# A Nanobody Against the Helical Face of a DUF2384 Domain

The site considered here poses a mixed chemical problem. It is a surface built largely from helices, where leucine and alanine side chains lie among arginines, glutamates and an aspartate. A binder has to cover the greasy patches while giving the charged groups suitable partners. The target is a DUF2384 domain-containing protein from Deinococcus, and the binder is a nanobody, a single antibody domain that makes contact mainly through its three CDR loops.

None of these nanobodies has been made or tested; the structures and the effects on binding are all computed predictions.

Target sequence: MNAHAHSQQPQAPRADLARILETEDYSLENIEAVALSLGGRQGADHFLNKRFPELGGRTPEEAVNDGDGEGVMYFLLRF

Starting nanobody: QVQLQESGGGLVQPGGSLRLSCAASGTLSDLLALGWYRQAPGKERELVASILSSGITEYAESVEGRFTISRDNVKNTLYLQMNSLKPEDTAMYYCRDILRNSWGQGTQVTVSS

In silico complex, binder last:
């Protein structure tokens, strides 16, 4: 039994990125979390609020809602 | 499909060092998130270190400061430099393409006097 369930949060501010990617859960919440890890609040806001030709002229939210969350995550990781 | 093959494991004394390698096949641009995992007997497989194509790395608390993950995109190879090894680092070590959920076969690291 690992007694450290809550002790990791203050010491590993970006420790969850690989765990997020492992889930293959491409929700907007997880995409935002990855964007924050890559570029901070400013980088995440820039990404989330823009329309991209690579997403067919859609924002990340629109693309996720269309079922293309995997594509959004892959696009994000290539920045 | 990416294929992964680990090497570099072995027997080493406490305080010693090893460098693990993971040779990858396939298109390098598709390797956006890579990681090293380990599994000790009777334990769950756990993340040791990860690296994104951007160069951002993450480490398990137990290895931070002792292990360094890196990648050579020309050689299409992922590395894990392991320093100051301890008996609790004994495990089978695996590399993984995290986004495609592809695993290597594993390489054994045994730290014992």
């Amino acid at each position: 039994m690992n007694a450290h369930a809550h002790s990791q949060q203050p010491q590993a501010p970006r420790a969850d990125l690989a765990r997020i990617l492992e889930t293959e859960d491409y929700s907007l919440e997880n995409i935002e979390a990855v964007a924050l890890s890559l570029g901070g609040r400013q980088g995440a806001d820039h990404f989330l609020n823009k329309r991209f030709p690579e997403l067919g002229g859609r924002t990340p939210e629109e693309a996720v809602n269309d079922g293309d969350g995997e594509g959004v995550m892959y696009f994000l990781l290539r920045f | 499909q990416v294929q992964l093959q680990e090497s570099g494991g072995g027997l080493v004394q406490p305080g010693g060092s090893l460098r693990l390698s993971c040779a990858a096949s396939g298109t390098l641009s598709d390797l956006l998130a890579l990681g090293w995992y380990r599994q000790a007997p009777g334990k769950e497989r756990e993340l040791v270190a990860s690296i994104l194509s951007s160069g951002i790395t993450e480490y398990a608390e137990s290895v931070e400061g002792r292990f360094t993950i890196s990648r050579d995109n020309v050689k299409n190879t992922l590395y894990l430099q392991m320093n100051s090894l301890k008996p609790e680092d004994t495990a089978m070590y695996y590399c993984r393409d995290i986004l495609r959920n592809s695993w290597g076969q594993g390489t054994q690291v045994t730290v014992s006097s």

Both chains are numbered sequentially, so binder positions do not follow antibody numbering schemes. On the target, L17, A18, L21, L38, Y74 and L77 provide most of the nonpolar surface, while R14, E22, E70 and R78 bring charge. In the starting binder, L32 of CDR1 packs on target Y74, L77 and R78, and R96 of CDR3 forms a salt bridge with target E22. In each round, substitutions are made in the best design so far, called the template.

## CDR2 near L77, and the R14 to A18 segment

The first round makes the substitution S53G in CDR2. The S53 side chain hydrogen-bonds to the backbone of target L77. The result is a large predicted loss, and the template stays unchanged. The model no longer settles on a placement for the loop. Glycine has no side chain with which to make that hydrogen bond, which probably contributes.

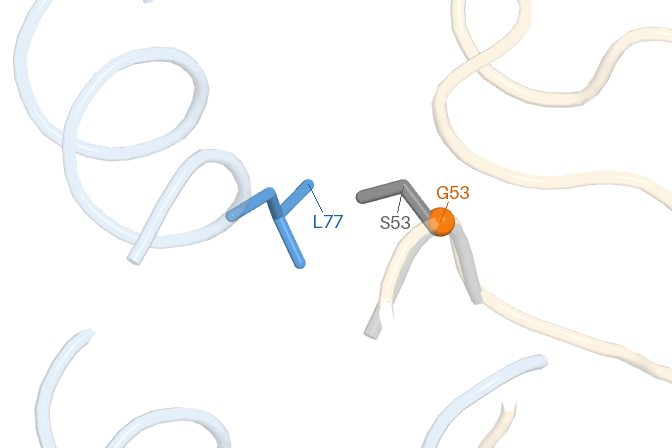
S53G beside target L77, with the old side chain in gray, the new one in orange and the target in blue, the variant laid onto the earlier pose. Dashes in these pictures mark polar contacts in a single prediction; only those that persist from model to model count as bonds in the text.

The next round combines E58V + L99F. E58, in CDR2, packs on target A15 and L17 and hydrogen-bonds to the backbone of L17 and A18; L99, in CDR3, packs on target L21, Y74 and L77. Together they bring a large predicted loss, and the template is kept. Neither new side chain has a reliable modelled position. Valine cannot replace the hydrogen bonds of E58, but the pair does not show how much each substitution contributes.

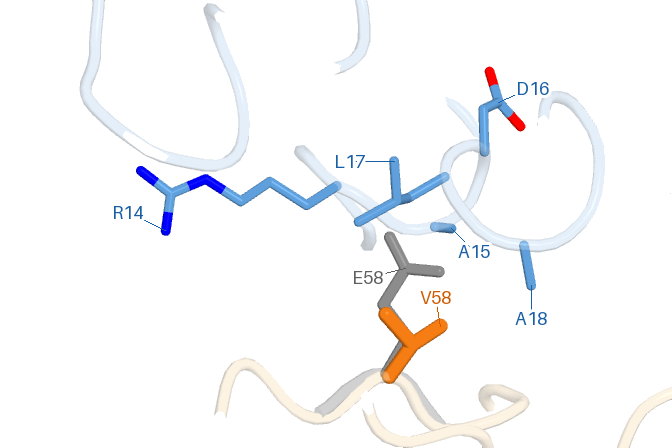
E58V near target R14, A15, D16, L17 and A18, with the variant laid onto the earlier pose.

Position 53 returns with S53R, again replacing the serine that hydrogen-bonds to the backbone of L77. This round gives a predicted gain, and R53 enters the template. The arginine side chain now hydrogen-bonds to the backbone of target R78, although two positive charges sit close together there. Its longer reach likely makes the new bond possible, and the bond may outweigh the repulsion.

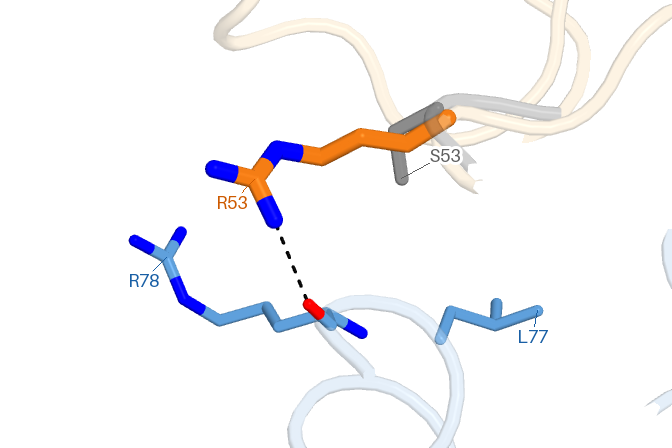
S53R near target L77 and R78.

## CDR2 over L17 and A18, CDR3 over L21 and Y74

Two loops change at once in S50L + L99W. S50 of CDR2 has only a slight contact with target A18, while L99 of CDR3 packs on target L21 and Y74. The pair yields a predicted gain, and both substitutions are carried forward. L50 packs on target L17 and A18, and W99 spreads over L21, Y26, E70, M73, Y74 and L77. Greater nonpolar coverage is a plausible reason, though the gain cannot be divided between the two.

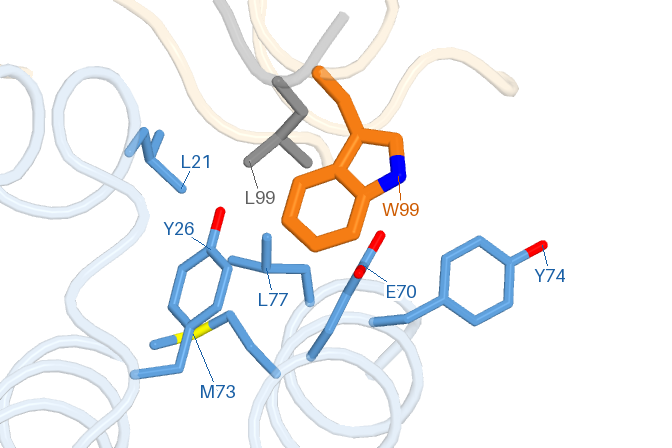
L99W among target L21, Y26, E70, M73, Y74 and L77.

The following round tries L50F + R53D. In the template, L50 packs on target L17 and A18, while R53 packs on R78 and hydrogen-bonds to its backbone. A large predicted loss follows, so L50 and R53 remain. No dependable pose emerges for either replacement. Phenylalanine may be too bulky for its place and aspartate is shorter than arginine, but the two effects are not separated.

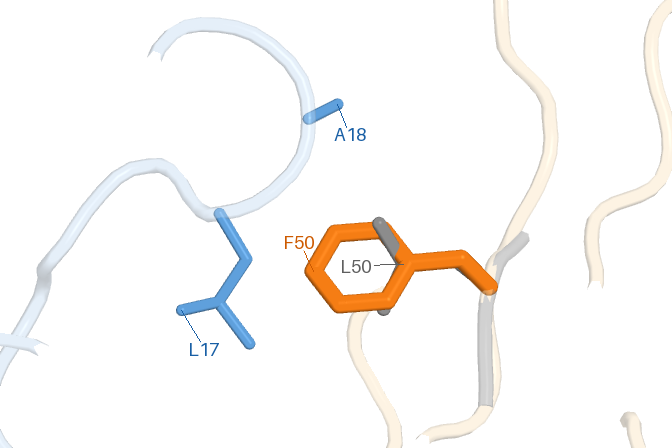
L50F near target L17 and A18, with the variant laid onto the earlier pose.

## The L38 edge and the surroundings of R78

I56V trims one carbon from a CDR2 side chain that lies loosely against target L17, S37 and L38. The round shows a predicted gain, and V56 joins the template. Valine now packs on L38. The smaller side chain perhaps settles more easily at this edge, although so modest a change in contacts leaves the explanation tentative.

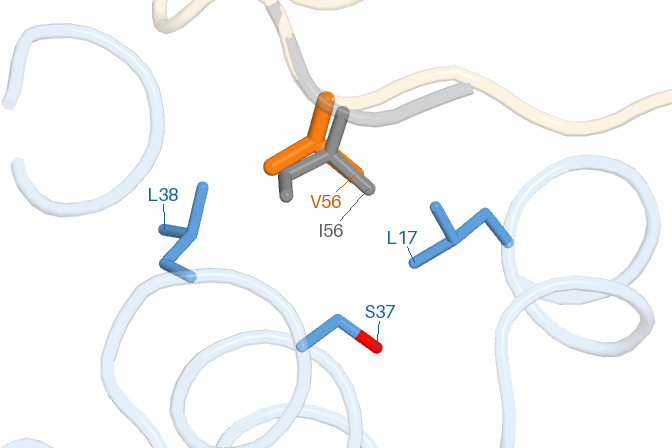
I56V near target L17, S37 and L38.

In CDR1, D30E lengthens an acidic side chain that makes a slight contact with target R78. There is no clear predicted change, and D30 stays in the template. E30 touches R78 just as lightly, while binder E58 loses its packing on target R14. Keeping the same negative charge in a marginal contact fits a neutral result.

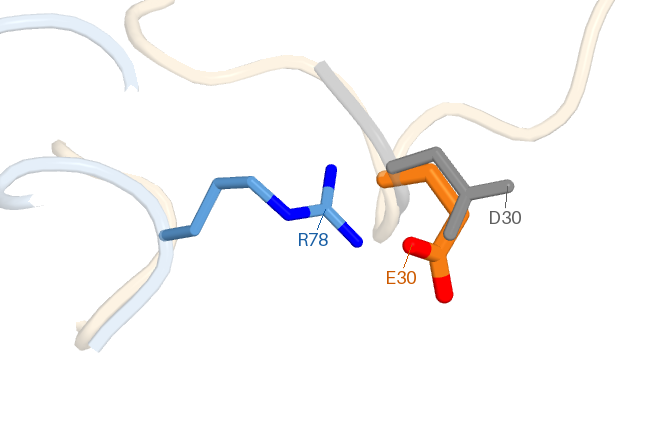
D30E near target R78.

## E58 and the outer part of CDR2

E58V now appears alone. In the current template, E58 packs on target R14, A15 and L17, and its side chain hydrogen-bonds to the backbone of A15, D16, L17 and A18. The substitution brings a predicted loss, and E58 is retained. V58 still packs on L17, but the hydrogen bonds are gone. Valine keeps some nonpolar contact without the polar groups needed for the rest.

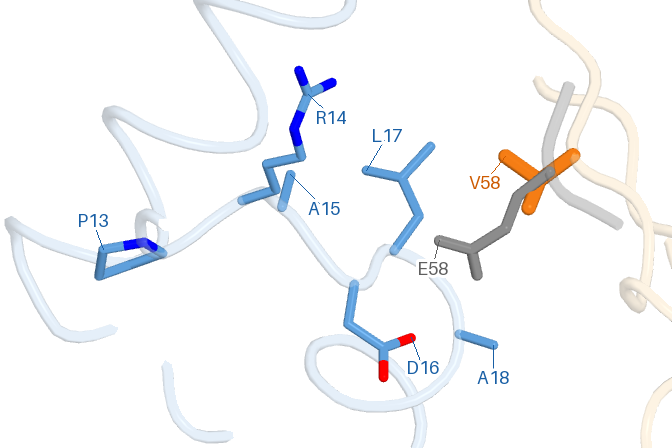
E58V near target P13, R14, A15, D16, L17 and A18.

S54H + T57N alters two more CDR2 positions. S54 lies lightly against target L38 and F79, and T57 has a slight contact with R14. The outcome is a predicted loss, leaving the template as it was. H54 gains a hydrogen bond to the backbone of F79, but N57 has no lasting target contact. Meanwhile, binder R53 no longer packs on R78, and E58 loses its hydrogen bond to the backbone of D16. The new bond may not repay these losses; the share of each substitution is unknown.

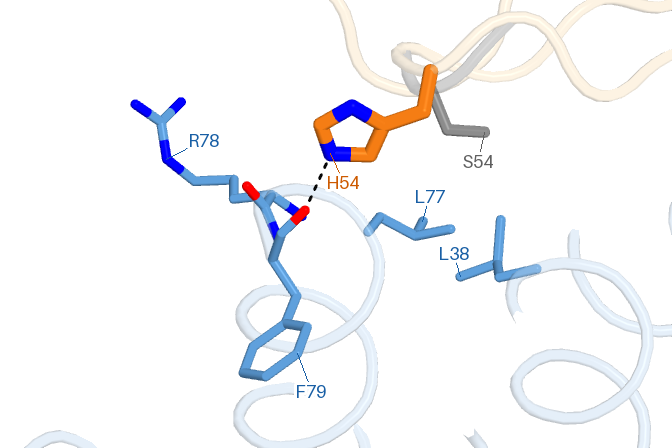
S54H near target L38, L77, R78 and F79.

## CDR1 at Y74 and L77, CDR2 at L17 and L38

L32W replaces the CDR1 leucine that packs on target Y74, L77 and R78 with a much larger aromatic residue. It produces a large predicted loss, and L32 stays. The tryptophan has no trustworthy modelled placement. Its bulk may be too great for the space that leucine occupies.

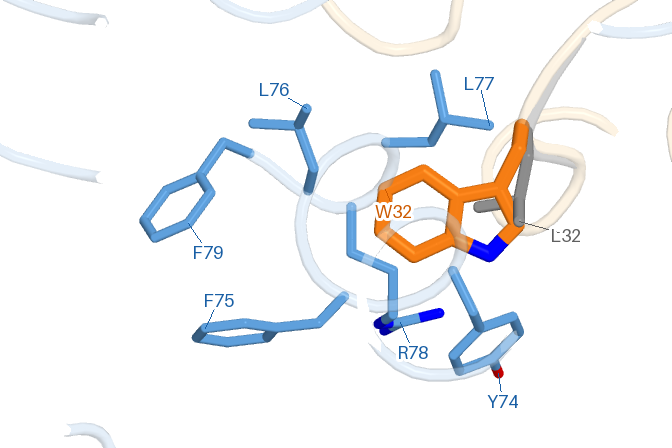
L32W near target Y74, F75, L76, L77, R78 and F79, with the variant laid onto the earlier pose.

V56I + E58F restores the earlier isoleucine at 56 and changes E58 as well. V56 packs on target L38; E58 packs on R14, A15 and L17 and hydrogen-bonds to the backbone from A15 to A18. The pair suffers a large predicted loss, and the template holds. Neither side chain is placed with confidence. Phenylalanine cannot supply the hydrogen bonds of E58, a likely factor, but the part played by I56 remains open.

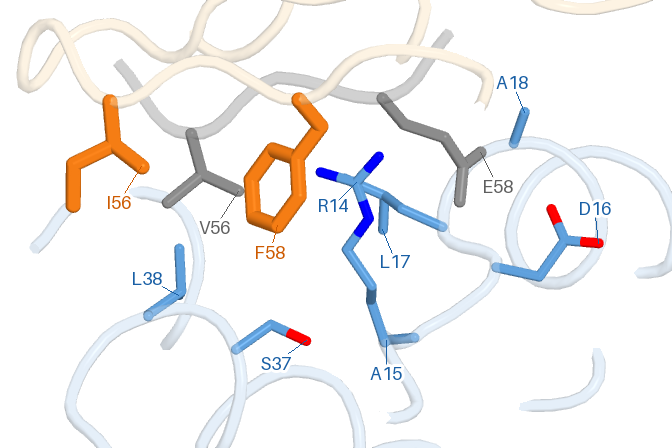
V56I + E58F near target R14, A15, D16, L17, A18, S37 and L38.

L52E places a charged side chain where CDR2's L52 packs on target L17 and L77. Again there is a large predicted loss, and L52 is kept. The model finds no firm position for E52. A negative charge is poorly matched to two leucines, which offers a simple explanation.

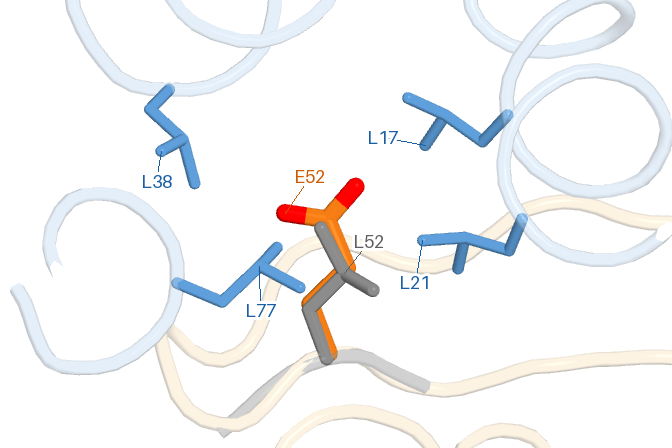
L52E near target L17, L21, L38 and L77, with the variant laid onto the earlier pose.

## CDR1 at Y74, and the centre of CDR2

L32P + R100P puts prolines into CDR1 and CDR3. L32 packs on target Y74, L77 and R78, while R100 only grazes Y74. The pair gives a large predicted loss, and neither proline is adopted. P32 nevertheless keeps all three contacts, and binder W99 gains a hydrogen bond to target E70. P100 has no stable contact, L50 stops packing on A18, and E58 loses its bond to the D16 backbone. These shifts do not fully explain the size of the loss; proline's stiffness may disturb the loops.

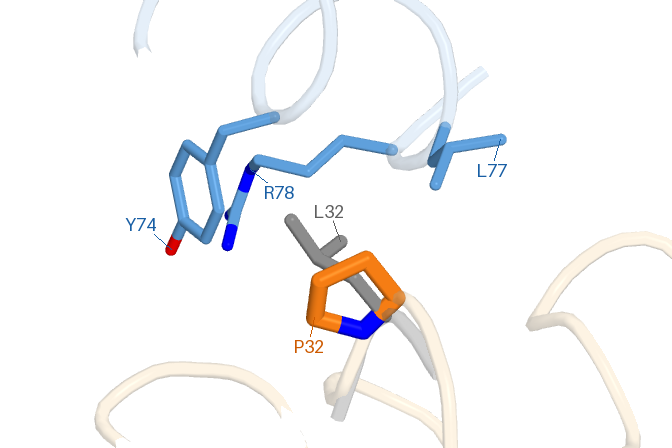
L32P near target Y74, L77 and R78, with the old binder laid onto the new pose.

L50S + R53A shortens two CDR2 side chains. L50 packs on target L17 and A18; R53 packs on R78 and hydrogen-bonds to its backbone. This too is a large predicted loss, and both residues stay. S50 and A53 have only slight contacts, with A18 and L77 respectively. Binder L47 begins to pack on A15, but E58 lets go of R14 and I98 of L21. Lost nonpolar cover and a lost hydrogen bond are both plausible causes, not separable here.

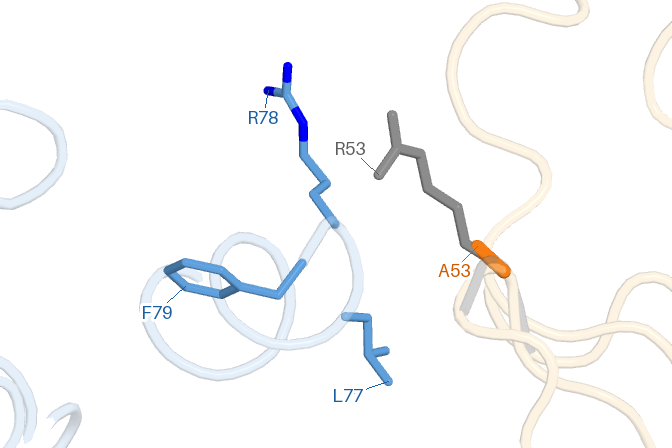
R53A near target L77, R78 and F79.

L50Y + I98V again changes the residue over target L17 and A18, along with CDR3's I98, which packs on L21. A large predicted loss leaves the template intact. The computed positions of Y50 and V98 are both uncertain. Tyrosine is larger and more polar than leucine, so it may fit poorly, but the pair does not isolate its effect.

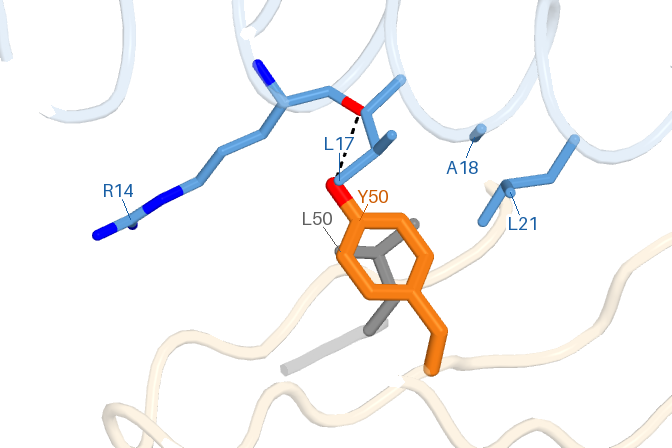
L50Y near target R14, L17, A18 and L21.

## The charged contacts and the L32 site

E58K reverses the charge of the residue that packs on target R14, A15 and L17 and hydrogen-bonds to the backbone of A15, D16, L17 and A18. The consequence is a large predicted loss, and E58 remains. K58 does not settle into a clear pose. Its positive charge would be expected to suit the neighbourhood of R14 badly.

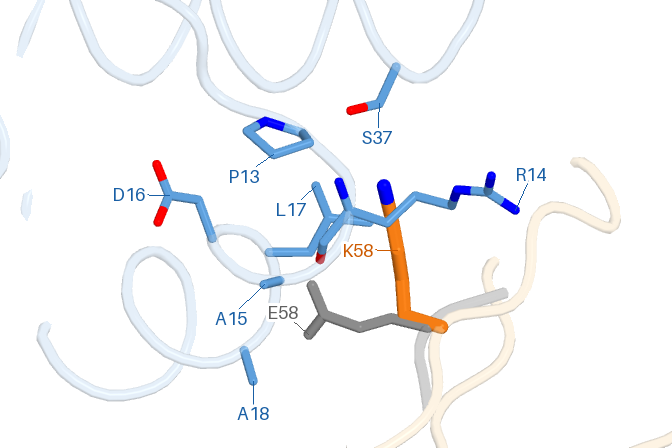
E58K near target P13, R14, A15, D16, L17, A18 and S37, with the variant laid onto the earlier pose.

L32Q swaps leucine for a polar side chain at the CDR1 position that packs on target Y74, L77 and R78. A large predicted loss results, and the template keeps L32. Q32 lacks a well-defined modelled position. Its polar end is probably a poor substitute for leucine's nonpolar surface.

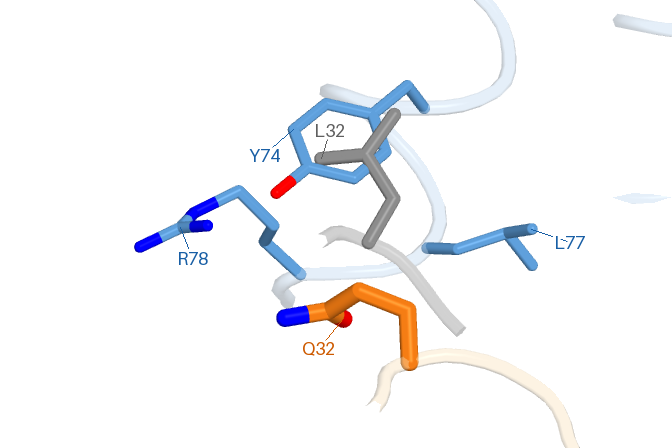
L32Q near target Y74, L77 and R78.

R96Q removes the positive charge from the CDR3 residue that forms a salt bridge with target E22. The round ends in a large predicted loss, and R96 stays. The model offers no secure placement for Q96. Glutamine is neutral and cannot form that salt bridge, a likely part of the cause.

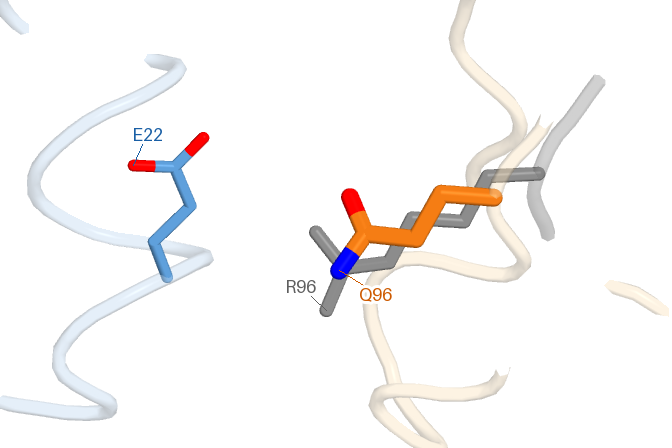
R96Q near target E22.

L32I keeps both the size and the nonpolar character of the CDR1 side chain that packs on target Y74, L77 and R78. It still brings a predicted loss, and L32 is retained. I32 packs on the same three residues, so the contacts do not explain the result. The different branching of isoleucine may fit less well.

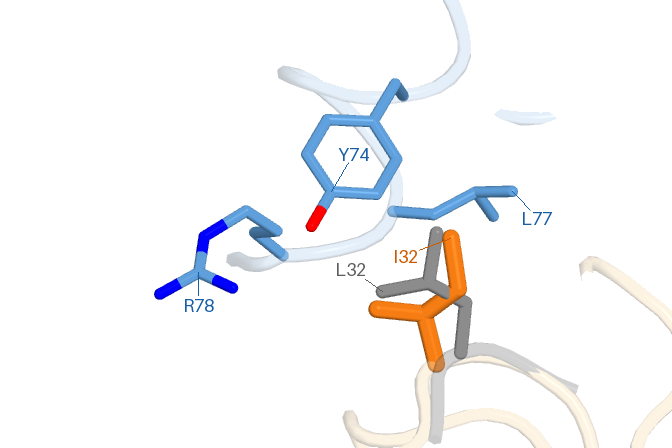
L32I near target Y74, L77 and R78.

## The assembled interface

The best design is therefore the template that carries S50L, S53R, I56V and L99W. Compared with the starting nanobody, it shows a large predicted gain, and its interface is modelled with confidence.

Final nanobody: QVQLQESGGGLVQPGGSLRLSCAASGTLSDLLALGWYRQAPGKERELVALILRSGVTEYAESVEGRFTISRDNVKNTLYLQMNSLKPEDTAMYYCRDIWRNSWGQGTQVTVSS

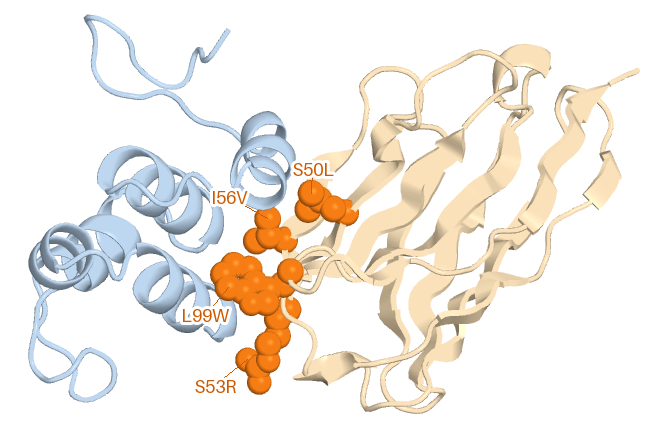
The whole final complex, with the target in pale blue, the binder in pale orange and the side chains that differ from the start shown as orange spheres.

## What this target wants from a binder

The predictions favor nonpolar side chains of the right shape over the target's leucine-rich surface. At position 32, leucine is preferred to tryptophan, glutamine and even isoleucine; proline fares badly too, though only alongside R100P. At position 52, leucine suits L17 and L77, and a negative charge should be avoided. Leucine at 50 and tryptophan at 99 arrive together in a favorable pair, so their separate value is unproven. Phenylalanine, serine and tyrosine at 50 all appear in unfavorable pairs, which agrees with leucine there but does not settle the matter. Valine at 56 is favored over isoleucine beside L38.

The polar positions need more specific partners. E58 should keep its acidic side chain, which hydrogen-bonds to the backbone from A15 to A18: valine alone costs predicted binding, and lysine costs more. R96 should keep the positive charge that pairs with E22. At 53, arginine is favored over serine, and serine over glycine, consistent with a side chain that can hydrogen-bond to the target backbone; aspartate and alanine there were tried only in pairs. The broad lesson is to cover the leucines with well-fitted nonpolar groups, to match charges at E22 and R14, and not to expect one added hydrogen bond to make up for contacts lost elsewhere.